Biochemist: The target is the catabolite repression HPr-like protein (phosphocarrier protein) from Eubacteriales, and the binder is a nanobody.
Target sequence: MIETPVVVKQEQGLDGRPIALLVQEASQYASKVYIHIDEKQINAKSIMGMMSLTLKEGETFTVVTEGEDEVKAAEGIKSFFSEDSK
Starting nanobody, numbered sequentially along the chain: QVQLVESGGGSVQAGGSLRLSCAASGKTFGIVVTGWFRQAPGKEREGVAALYSGTGNQYYADSVKGRFTVSLDNAKNTVYLQMNSLKPEDTALYYCAAIIDRLSSSGISSSKIYWGQGTQVTVSA

Here is the predicted structure of the unmutated complex.
């Protein structure tokens, strides 16, 4: 199990097609992929869960990956949150 | 500007049916994902159903699986939620949501999640 802290760097947060792409990326890994924010756990493979999640600029959370490809999953998911974009 | 407008809510007795509609208007390039969500008083909003417009893949909450069906009419940019065998527990404010690509004067400018205002569904015993 890998816990990866993330900060949303996008000025407008993470919204729209990037959310759908993130779900698609998470779904390609055999590992479980969760987003832990505050006391909530959101399955990153769930489009409904991810659409209801508000990811604002500067917000911090933890990506949790657990499984045989958990390292690849952690790095693949982290790329959606570490880019500086406006 | 993109707007989502829900309709079709109302009151019905348990065992009844309702069909919700959600029309997308404005300058859109395309709908990527649509979803239906609901929130009952004093509860958190929960996902009900979702549809990927490209693949046609559908997803449902366990509590509505087999009773609710989501569909999309691409020609009308309208999403439907068919709700059958309704139960008092289905009473909630129902929202549609969609990931939609927007057009600007220079072409596709952004992709965002848009939310409707909600339509009330009340199911009496």
């Amino acid at each position: 199990m890998i816990e990866t802290p993330v900060v949303v760097k996008q000025e407008q947060g993470l919204d729209g097609r990037p959310i759908a792409l993130l779900v698609q990326e998470a779904s390609q890994y055999a590992s479980k992929v969760y987003i832990h924010i505050d006391e909530k756990q959101i399955n990153a493979k769930s489009i409904m869960g991810m659409m209801s999640l508000t990811l604002k600029e500067g917000e911090t959370f933890t990506v949790v990956t657990e499984g045989e490809d958990e390292v690849k999953a952690a790095e693949g998911i982290k790329s959606f949150f570490s880019e500086d974009s406006k | 500007q993109v707007q989502l407008v829900e309709s079709g809510g109302g009151s019905v007795q348990a065992g009844g049916s309702l069909r919700l509609s959600c029309a997308a208007s404005g300058k859109t390039f395309g709908i990527v994902v649509t979803g239906w969500f609901r929130q009952a008083p004093g509860k958190e909003r929960e996902g009900v159903a979702a549809l990927y417009s490209g693949t046609g893949n559908q997803y449902y909450a366990d509590s509505v699986k087999g009773r609710f069906t989501v569909s999309l009419d691409n020609a009308k940019n309208t999403v439907y939620l068919q709700m059958n065998s309704l139960k008092p527990e289905d009473t909630a404010l129902y929202y549609c949501a969609a990931i939609i690509d927007r057009l600007s004067s220079s072409g596709i400018s952004s992709s965002k999640i848009y939310w409707g205002q909600g339509t009330q569904v009340t199911v009496s015993a």
Everything we say about structure and binding is computed from modelled complexes; none of it is measured.

Biochemist: Take Val32Leu in CDR1 with Asp101Glu in CDR3. In the template, Val32 packs against the target's Arg17 and Asp101 forms a salt bridge with it. What is your verdict: a help, a hindrance, or neither for binding the target?

Structural biologist: A help, the predictions say. Leu32 still packs on Arg17, and Glu101 keeps the salt bridge. Both new side chains are slightly longer and keep the old chemistry, greasy at 32 and acidic at 101, which probably suits the long, positively charged arginine. The two changes came together, so neither can be credited alone. Both go into the template.

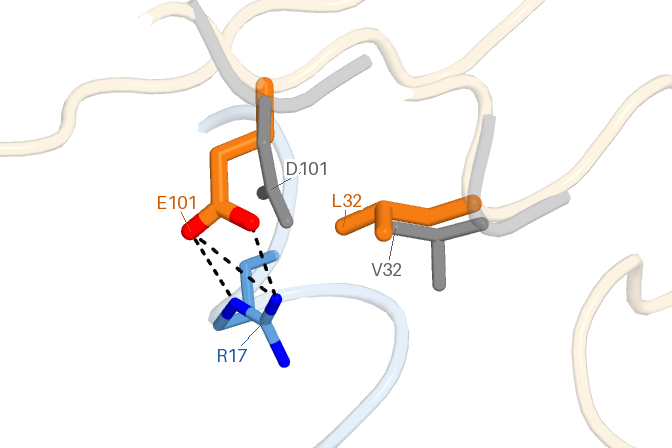
Val32Leu and Asp101Glu beside the target's Arg17, with the old side chains in gray, the new ones in orange and the target in blue. The close-ups each come from a single predicted structure, whose polar contacts are dashed; the text goes by what most predictions agree on, which may be fewer bonds.

Biochemist: Next, Val33Ile in CDR1 with Ile99Phe and Ile113Phe in CDR3. Val33 packs on the target's Ile47, and Ile99 on Gly16 and Met51. Ile113 packs on Met51, and its backbone hydrogen-bonds to Asp15. Would you be able to tell me whether this damages the interface?

Structural biologist: Yes, binding likely suffers, and badly. The model no longer settles on a trustworthy arrangement, so there are no new contacts to read. All three side chains grow, and a likely reason is that the two phenylalanines are too bulky for a closely packed site. The template stays as it was.

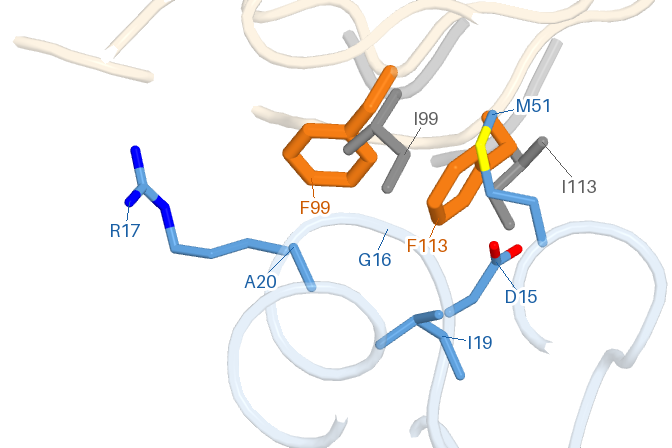
Ile99Phe and Ile113Phe, laid onto the earlier design's pose, near target residues including Asp15, Gly16, Ile19 and Met51.

Biochemist: Now Gly35Asn in CDR1, Tyr52Phe in CDR2 and Ala98Leu in CDR3. Tyr52 packs on the target's Ile47, while Gly35 and Ala98 each make only slight contact with Met51. Does this give better affinity than the template has?

Structural biologist: No, much poorer affinity is predicted, and the binder's placement becomes unreliable. Phenylalanine keeps tyrosine's ring and loses only the hydroxyl. The added bulk at 35 and 98, two tight spots near Met51, may therefore matter more, though the variant can't separate them. None of the three is kept.

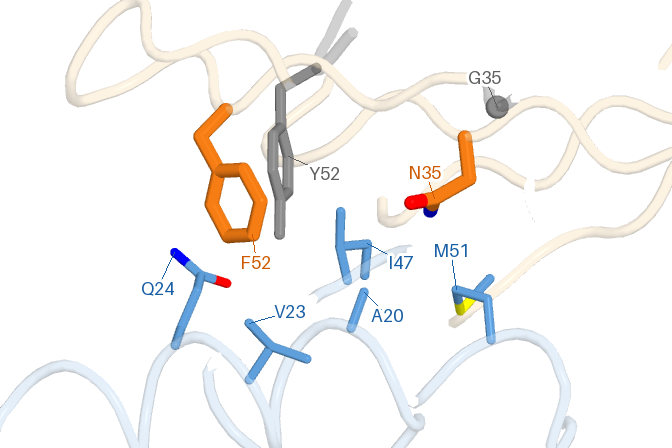
Tyr52Phe and Gly35Asn, with target residues including Ala20, Val23, Ile47 and Met51.

Biochemist: What about Tyr52Arg and Tyr59His in CDR2, with Ala98Val in CDR3? Tyr52 packs on Ile47 of the target, Tyr59 lightly touches Ile47 and Met48, and Ala98 lightly touches Met51. Does this variant bind more tightly than the template?

Structural biologist: No; binding is predicted to be far weaker, with no dependable pose to inspect. Arginine brings a positive charge to a place where tyrosine lies against greasy Ile47, which is a plausible cause, but the other two mutations may contribute. The template is unchanged.

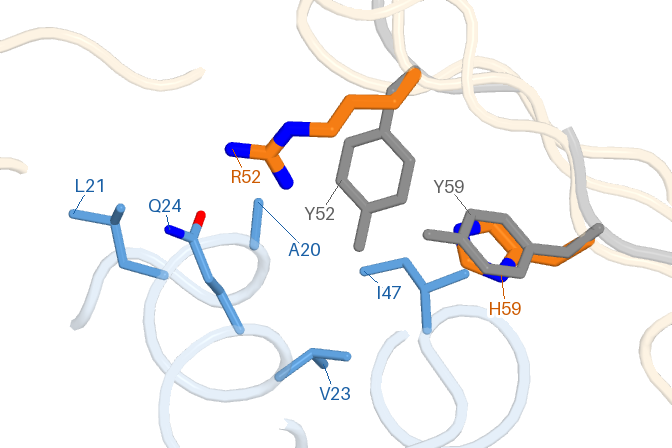
Tyr52Arg and Tyr59His, with target residues including Ala20, Val23 and Ile47.

Biochemist: Characterise the binding outcome of Gly35Leu in CDR1 with Glu101Gly and Ile113Thr in CDR3. Gly35 grazes the target's Met51, Glu101 holds the salt bridge to Arg17, and Ile113 packs on Met51 and bonds to Asp15 through its backbone.

Structural biologist: Severely impaired binding, as modelled. The complex can't be placed with confidence, so the new contacts are unknown. Glycine has no side chain with which to pair with Arg17, so losing that charge is one likely contributor among three. All three mutations are dropped.

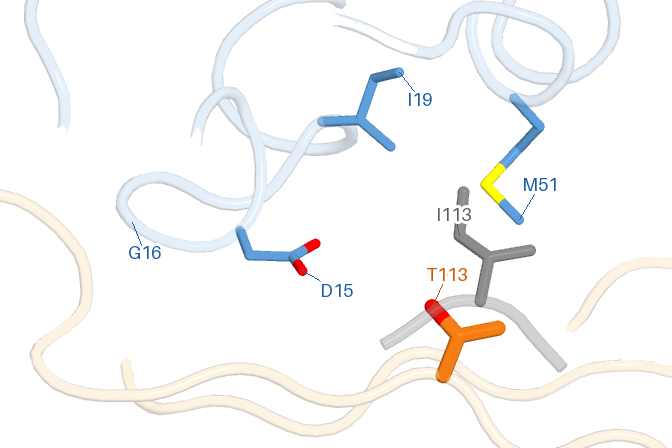
Ile113Thr, with the target's Asp15, Gly16, Ile19 and Met51.

Biochemist: Would it be possible to tell me how binding shifts, if at all, with Tyr52Thr and Asn57Thr in CDR2 and Ile113Val in CDR3? Tyr52 packs on Ile47, Asn57 has no steady contact with the target, and Ile113 has its Met51 packing and backbone bond to Asp15.

Structural biologist: It is predicted to shift downward, though not to collapse. Thr52 loses hold of the target, and Thr57 touches nothing, as before. Val113 keeps the backbone bond but no longer packs on Met51. The binder's Tyr59 now packs on Ile47, apparently without making up the difference. Threonine is small and lacks an aromatic ring, so it probably covers Ile47 poorly. The template stands.

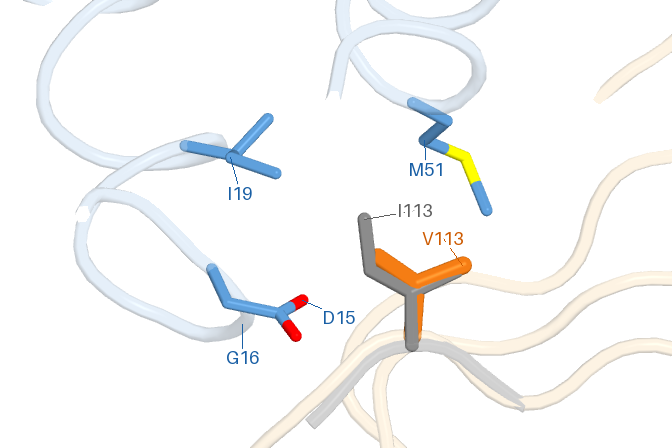
Ile113Val, with the target's Asp15, Gly16, Ile19 and Met51.

Biochemist: Tyr52Thr again, now with Ser104Asp in CDR3. Tyr52 is the residue on Ile47, and Ser104 has no steady contact with the target. A help, a hindrance, or neither?

Structural biologist: A hindrance, by prediction. Thr52 again makes no lasting contact, and Asp104 makes none either. Tyr59 again moves onto Ile47. The loss of the tyrosine ring at 52 is the likelier cause, but an effect of the new charge at 104 can't be excluded. Neither mutation is carried forward.

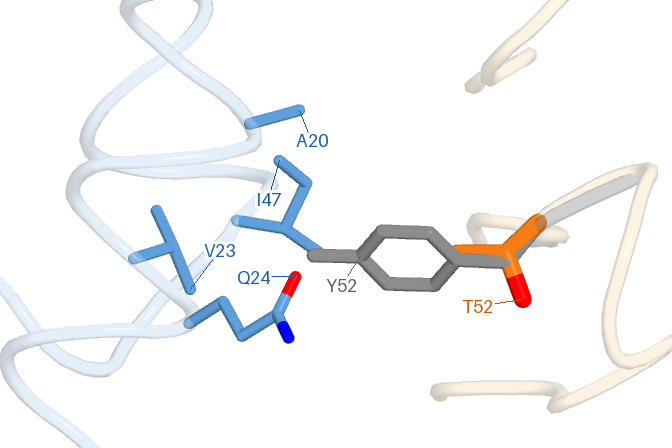
Tyr52Thr, with target residues including Ala20, Val23 and Ile47.

Biochemist: Consider Tyr52Ile with Ser53Ala, both in CDR2. Tyr52 packs on the target's Ile47, and Ser53 doesn't steadily touch the target. Does the pair damage the interface?

Structural biologist: Yes, binding likely suffers. Ile52 only skims Ile47, and Ala53 makes no contact. Tyr59 packs on Ile47 here too. Isoleucine is greasy enough but smaller than tyrosine, so it probably covers less of the target. The template remains as it was.

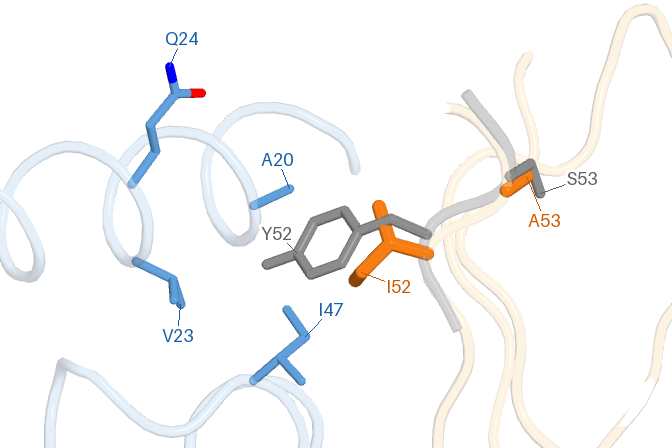
Tyr52Ile and Ser53Ala, with target residues including Ala20, Val23 and Ile47.

Biochemist: Three in CDR3: Ala98Phe, Glu101Gln and Lys112Asn. Ala98 makes slight contact with the target's Met51, Glu101 forms the salt bridge with Arg17, and Lys112 lightly touches Asp15 and Gly16. Does this improve on the template's affinity?

Structural biologist: No, far poorer affinity is expected, and no reliable pose emerges. Glutamine and asparagine are both uncharged, so the variant gives up a negative charge facing Arg17 and a positive one near Asp15. That may explain much of the loss, though the large phenylalanine at 98 is also a suspect. All three are set aside.

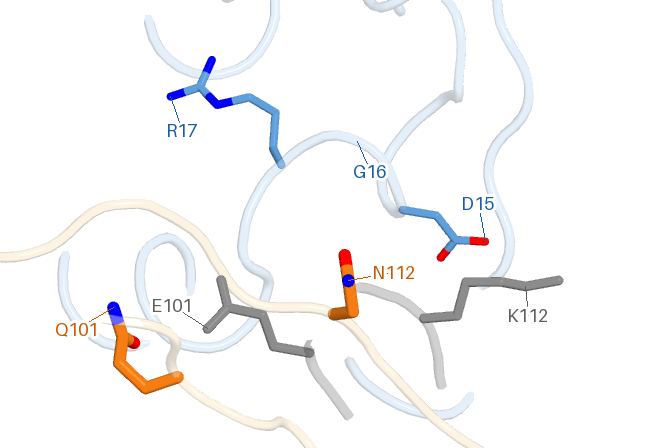
Lys112Asn and Glu101Gln, with the target's Asp15, Gly16 and Arg17.

Biochemist: Next, Tyr59Trp in CDR2 with Ser111Leu and Ile113Tyr in CDR3. Tyr59 lightly touches Ile47 and Met48. Ser111 packs on Gly16, and its side chain hydrogen-bonds to the backbone of Arg17. Ile113 has its Met51 packing and backbone bond to Asp15. Does this variant bind the target more tightly?

Structural biologist: No; binding is predicted to be much weaker, and the model can't fix the binder in place. Leucine can't form serine's side-chain hydrogen bond, a likely part of the loss, but two larger aromatics arrived with it. The template keeps its original residues.

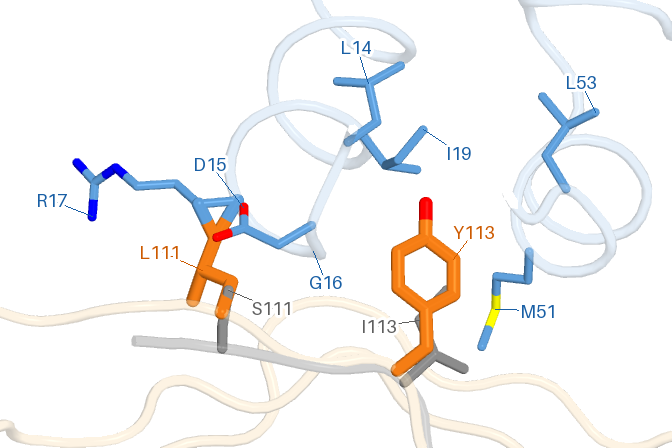
Ile113Tyr and Ser111Leu, with target residues including Asp15, Gly16, Arg17 and Met51.

Biochemist: Characterise Glu101Asp with Ile113Asn, both in CDR3. Glu101 has the salt bridge to the target's Arg17; Ile113 packs on Met51 and bonds to Asp15 through its backbone.

Structural biologist: Strongly impaired binding, according to the predictions. Yet the contacts look rich. Asp101 keeps the salt bridge. Asn113 keeps the backbone bond, packs on Asp15, and adds side-chain hydrogen bonds to Asp15 and to the backbone of Gly16 and Met51. The contact list alone doesn't explain the drop; one possibility is that a polar side chain is costly where isoleucine packed on Met51. Neither change is adopted.

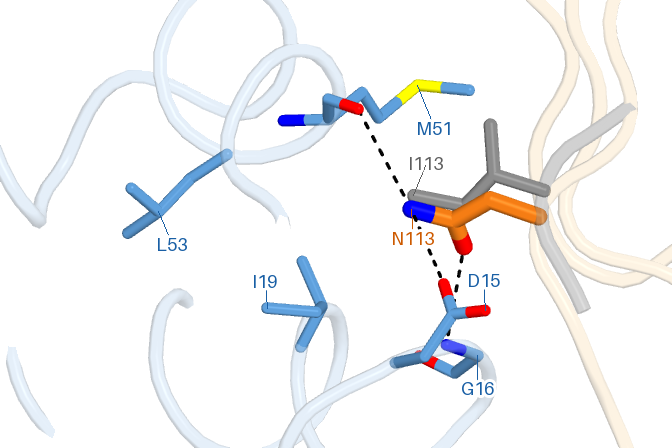
Ile113Asn, with target residues including Asp15, Gly16, Ile19 and Met51.

Biochemist: How does binding shift, if at all, with Tyr52Thr and Asn57Thr in CDR2? Tyr52 packs on the target's Ile47, and Asn57 has no steady contact.

Structural biologist: Downward, by prediction. Neither threonine holds the target, and Tyr59 packs on Ile47 instead. As Asn57 had no contact to lose, the missing ring at 52 is the likelier cause. The template is unaltered.

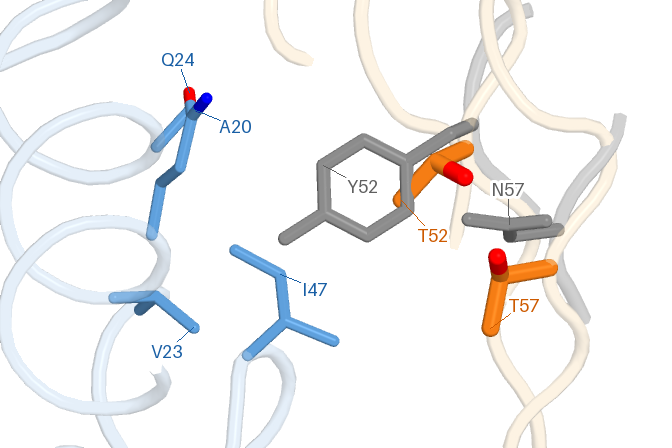
Tyr52Thr and Asn57Thr, with target residues including Ala20, Val23 and Ile47.

Biochemist: Asn57Thr in CDR2 with Arg102Glu and Ile113Val in CDR3. Asn57 and Arg102 have no steady contact with the target; Ile113 packs on Met51 and has the backbone bond to Asp15. A help, a hindrance, or neither?

Structural biologist: A help, as predicted. Thr57 and Glu102 still touch nothing, and Val113 keeps only the backbone bond. Elsewhere, the binder's Tyr59 packs on Ile47, Ile99 reaches Ile19, and Glu101 now packs on Arg17. Replacing a positive residue with a negative one may suit a loop that faces Arg17, but no variant isolates that. All three mutations join the template.

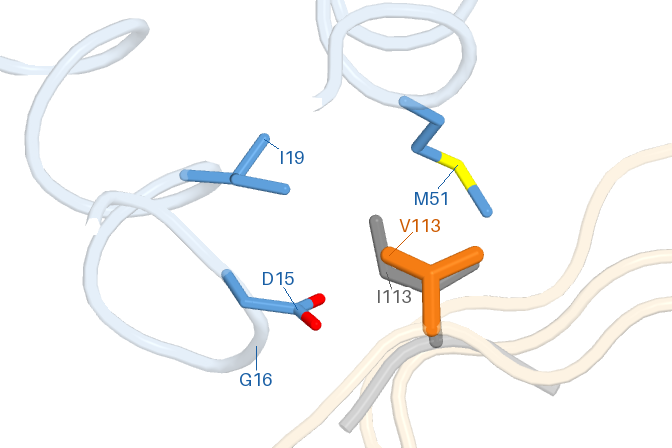
Ile113Val, with the target's Asp15, Gly16, Ile19 and Met51.

Biochemist: Now Ala50Arg, Tyr52His and Tyr59His, all in CDR2. Ala50 packs on the target's Met48, and both tyrosines pack on Ile47. Does this damage the interface?

Structural biologist: Yes, binding likely suffers heavily, and the modelled placement can't be trusted. The variant puts a large charged side chain against Met48 and swaps two tyrosines for smaller, more polar rings, a poor match for greasy residues. Which change does most harm is unclear. None is retained.

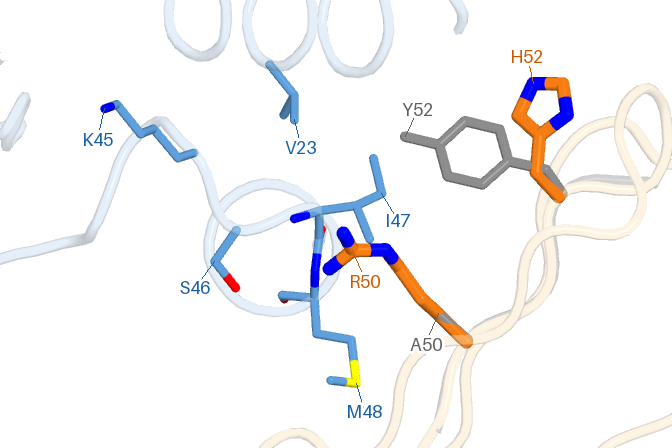
Tyr52His and Ala50Arg, laid onto the earlier design's pose, with target residues including Val23, Ile47 and Met48.

Biochemist: Gly30Ser in CDR1, Gly54Ser in CDR2 and Ser109Val in CDR3. None of the three original residues steadily touches the target. Does this give better affinity than the template has?

Structural biologist: Yes, better affinity is predicted. The new residues don't touch the target either, so the contacts offer no explanation. An indirect effect on the loops is possible, but nothing here shows one. All three are carried forward.

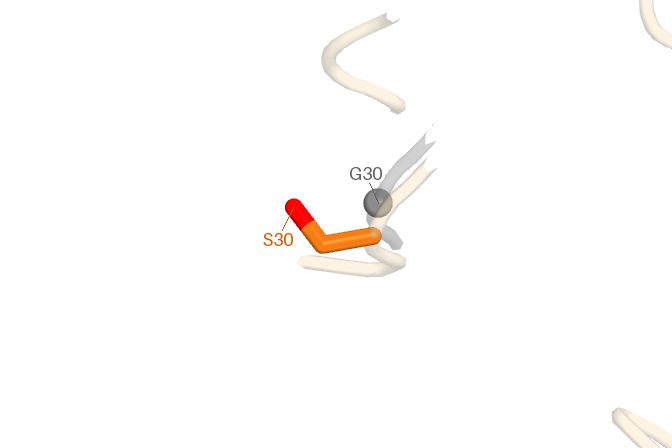
Gly30Ser, with no target residue close enough to be drawn.

Biochemist: Then Leu32Glu in CDR1, Tyr52Met in CDR2 and Lys112Tyr in CDR3. Leu32 packs on the target's Arg17, Tyr52 on Ile47 and Lys112 on Asp15. Does this variant bind more tightly than the template?

Structural biologist: No; binding is predicted to be far weaker, without a credible pose. Glu32 might have been expected to attract Arg17, but any such gain doesn't rescue the variant. Losing lysine's positive charge near Asp15 is one plausible cost among three changes. The template is kept intact.

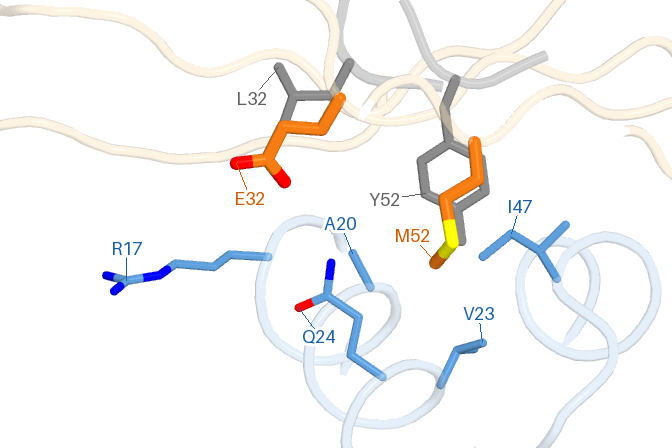
Tyr52Met and Leu32Glu, with target residues including Arg17, Ala20, Val23 and Ile47.

Biochemist: Characterise Leu32Ile in CDR1 with Glu102Arg and Val113Ile in CDR3. Leu32 packs on the target's Arg17, Glu102 has no steady contact, and Val113 has its backbone bond to Asp15.

Structural biologist: Impaired binding, by prediction. Ile32 still packs on Arg17, and Arg102 touches nothing. Ile113 keeps the backbone bond and regains packing on Met51, but the binder's Ile99 loses Ile19. Restoring a positive charge at 102, in the loop that faces Arg17, may be unfavorable. The three changes are rejected.

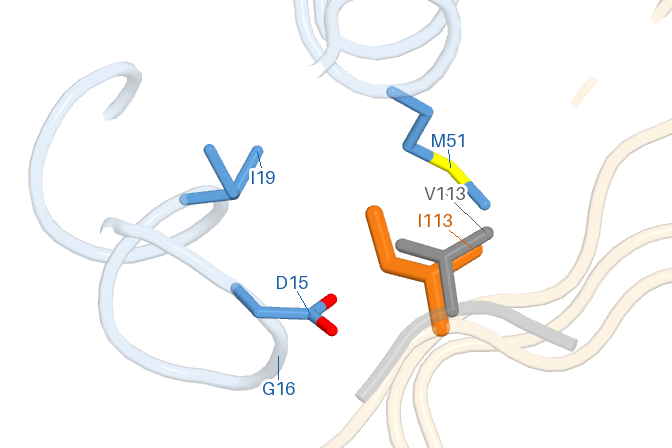
Val113Ile, with the target's Asp15, Gly16, Ile19 and Met51.

Biochemist: So which design is the overall best?

Structural biologist: The template as it stood after Gly30Ser, Gly54Ser and Ser109Val. It also carries Val32Leu, Asp101Glu, Asn57Thr, Arg102Glu and Ile113Val, and is predicted to bind far better than the start.
Best design: QVQLVESGGGSVQAGGSLRLSCAASGKTFSILVTGWFRQAPGKEREGVAALYSSTGTQYYADSVKGRFTVSLDNAKNTVYLQMNSLKPEDTALYYCAAIIEELSSSGIVSSKVYWGQGTQVTVSA

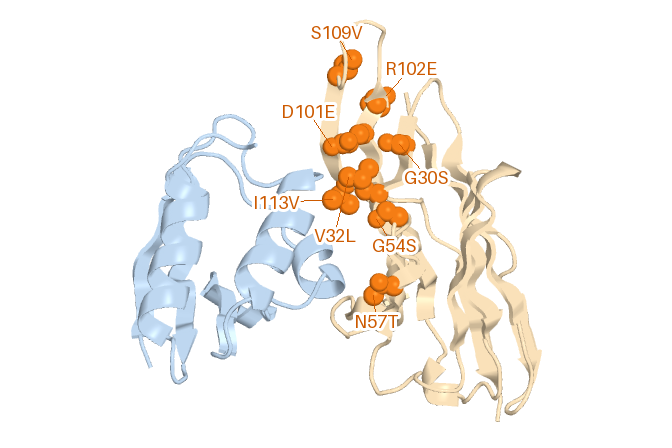
The whole final complex, with the target in pale blue, the binder in pale orange and the side chains that differ from the start as orange spheres.

Biochemist: What does this target want from a binder?

Structural biologist: The predictions favor three matched regions. Around the target's Arg17, they favor leucine at 32, an acid at 101, with glutamate in the best design, and serine at 111 to bond with the backbone. Beside Asp15, they favor lysine at 112 and a compact, greasy residue at 113, whose backbone makes the bond. Valine is in the best design, while the variants with phenylalanine, tyrosine, threonine or asparagine there all fare far worse.

Over the greasy patch, tyrosines at 52 and 59 cover Ile47, and every variant that replaces Tyr52 is predicted to be worse. Phe37 and Ala50 pack on Met48, Ile99 on Gly16, Ile19 and Met51, and Trp115 on Ser52; Phe37 and Trp115 were never varied.

I would avoid charge at 50 and 52, bulk at 35 and 98, and uncharged replacements at 101 and 112. Glutamate at 102 looks preferable to arginine, even without a direct contact. Most of this rests on mutations made together, so these are leanings, not isolated effects. And extra contacts are no guarantee: Ile113Asn gained several in a variant that was still predicted to bind far worse.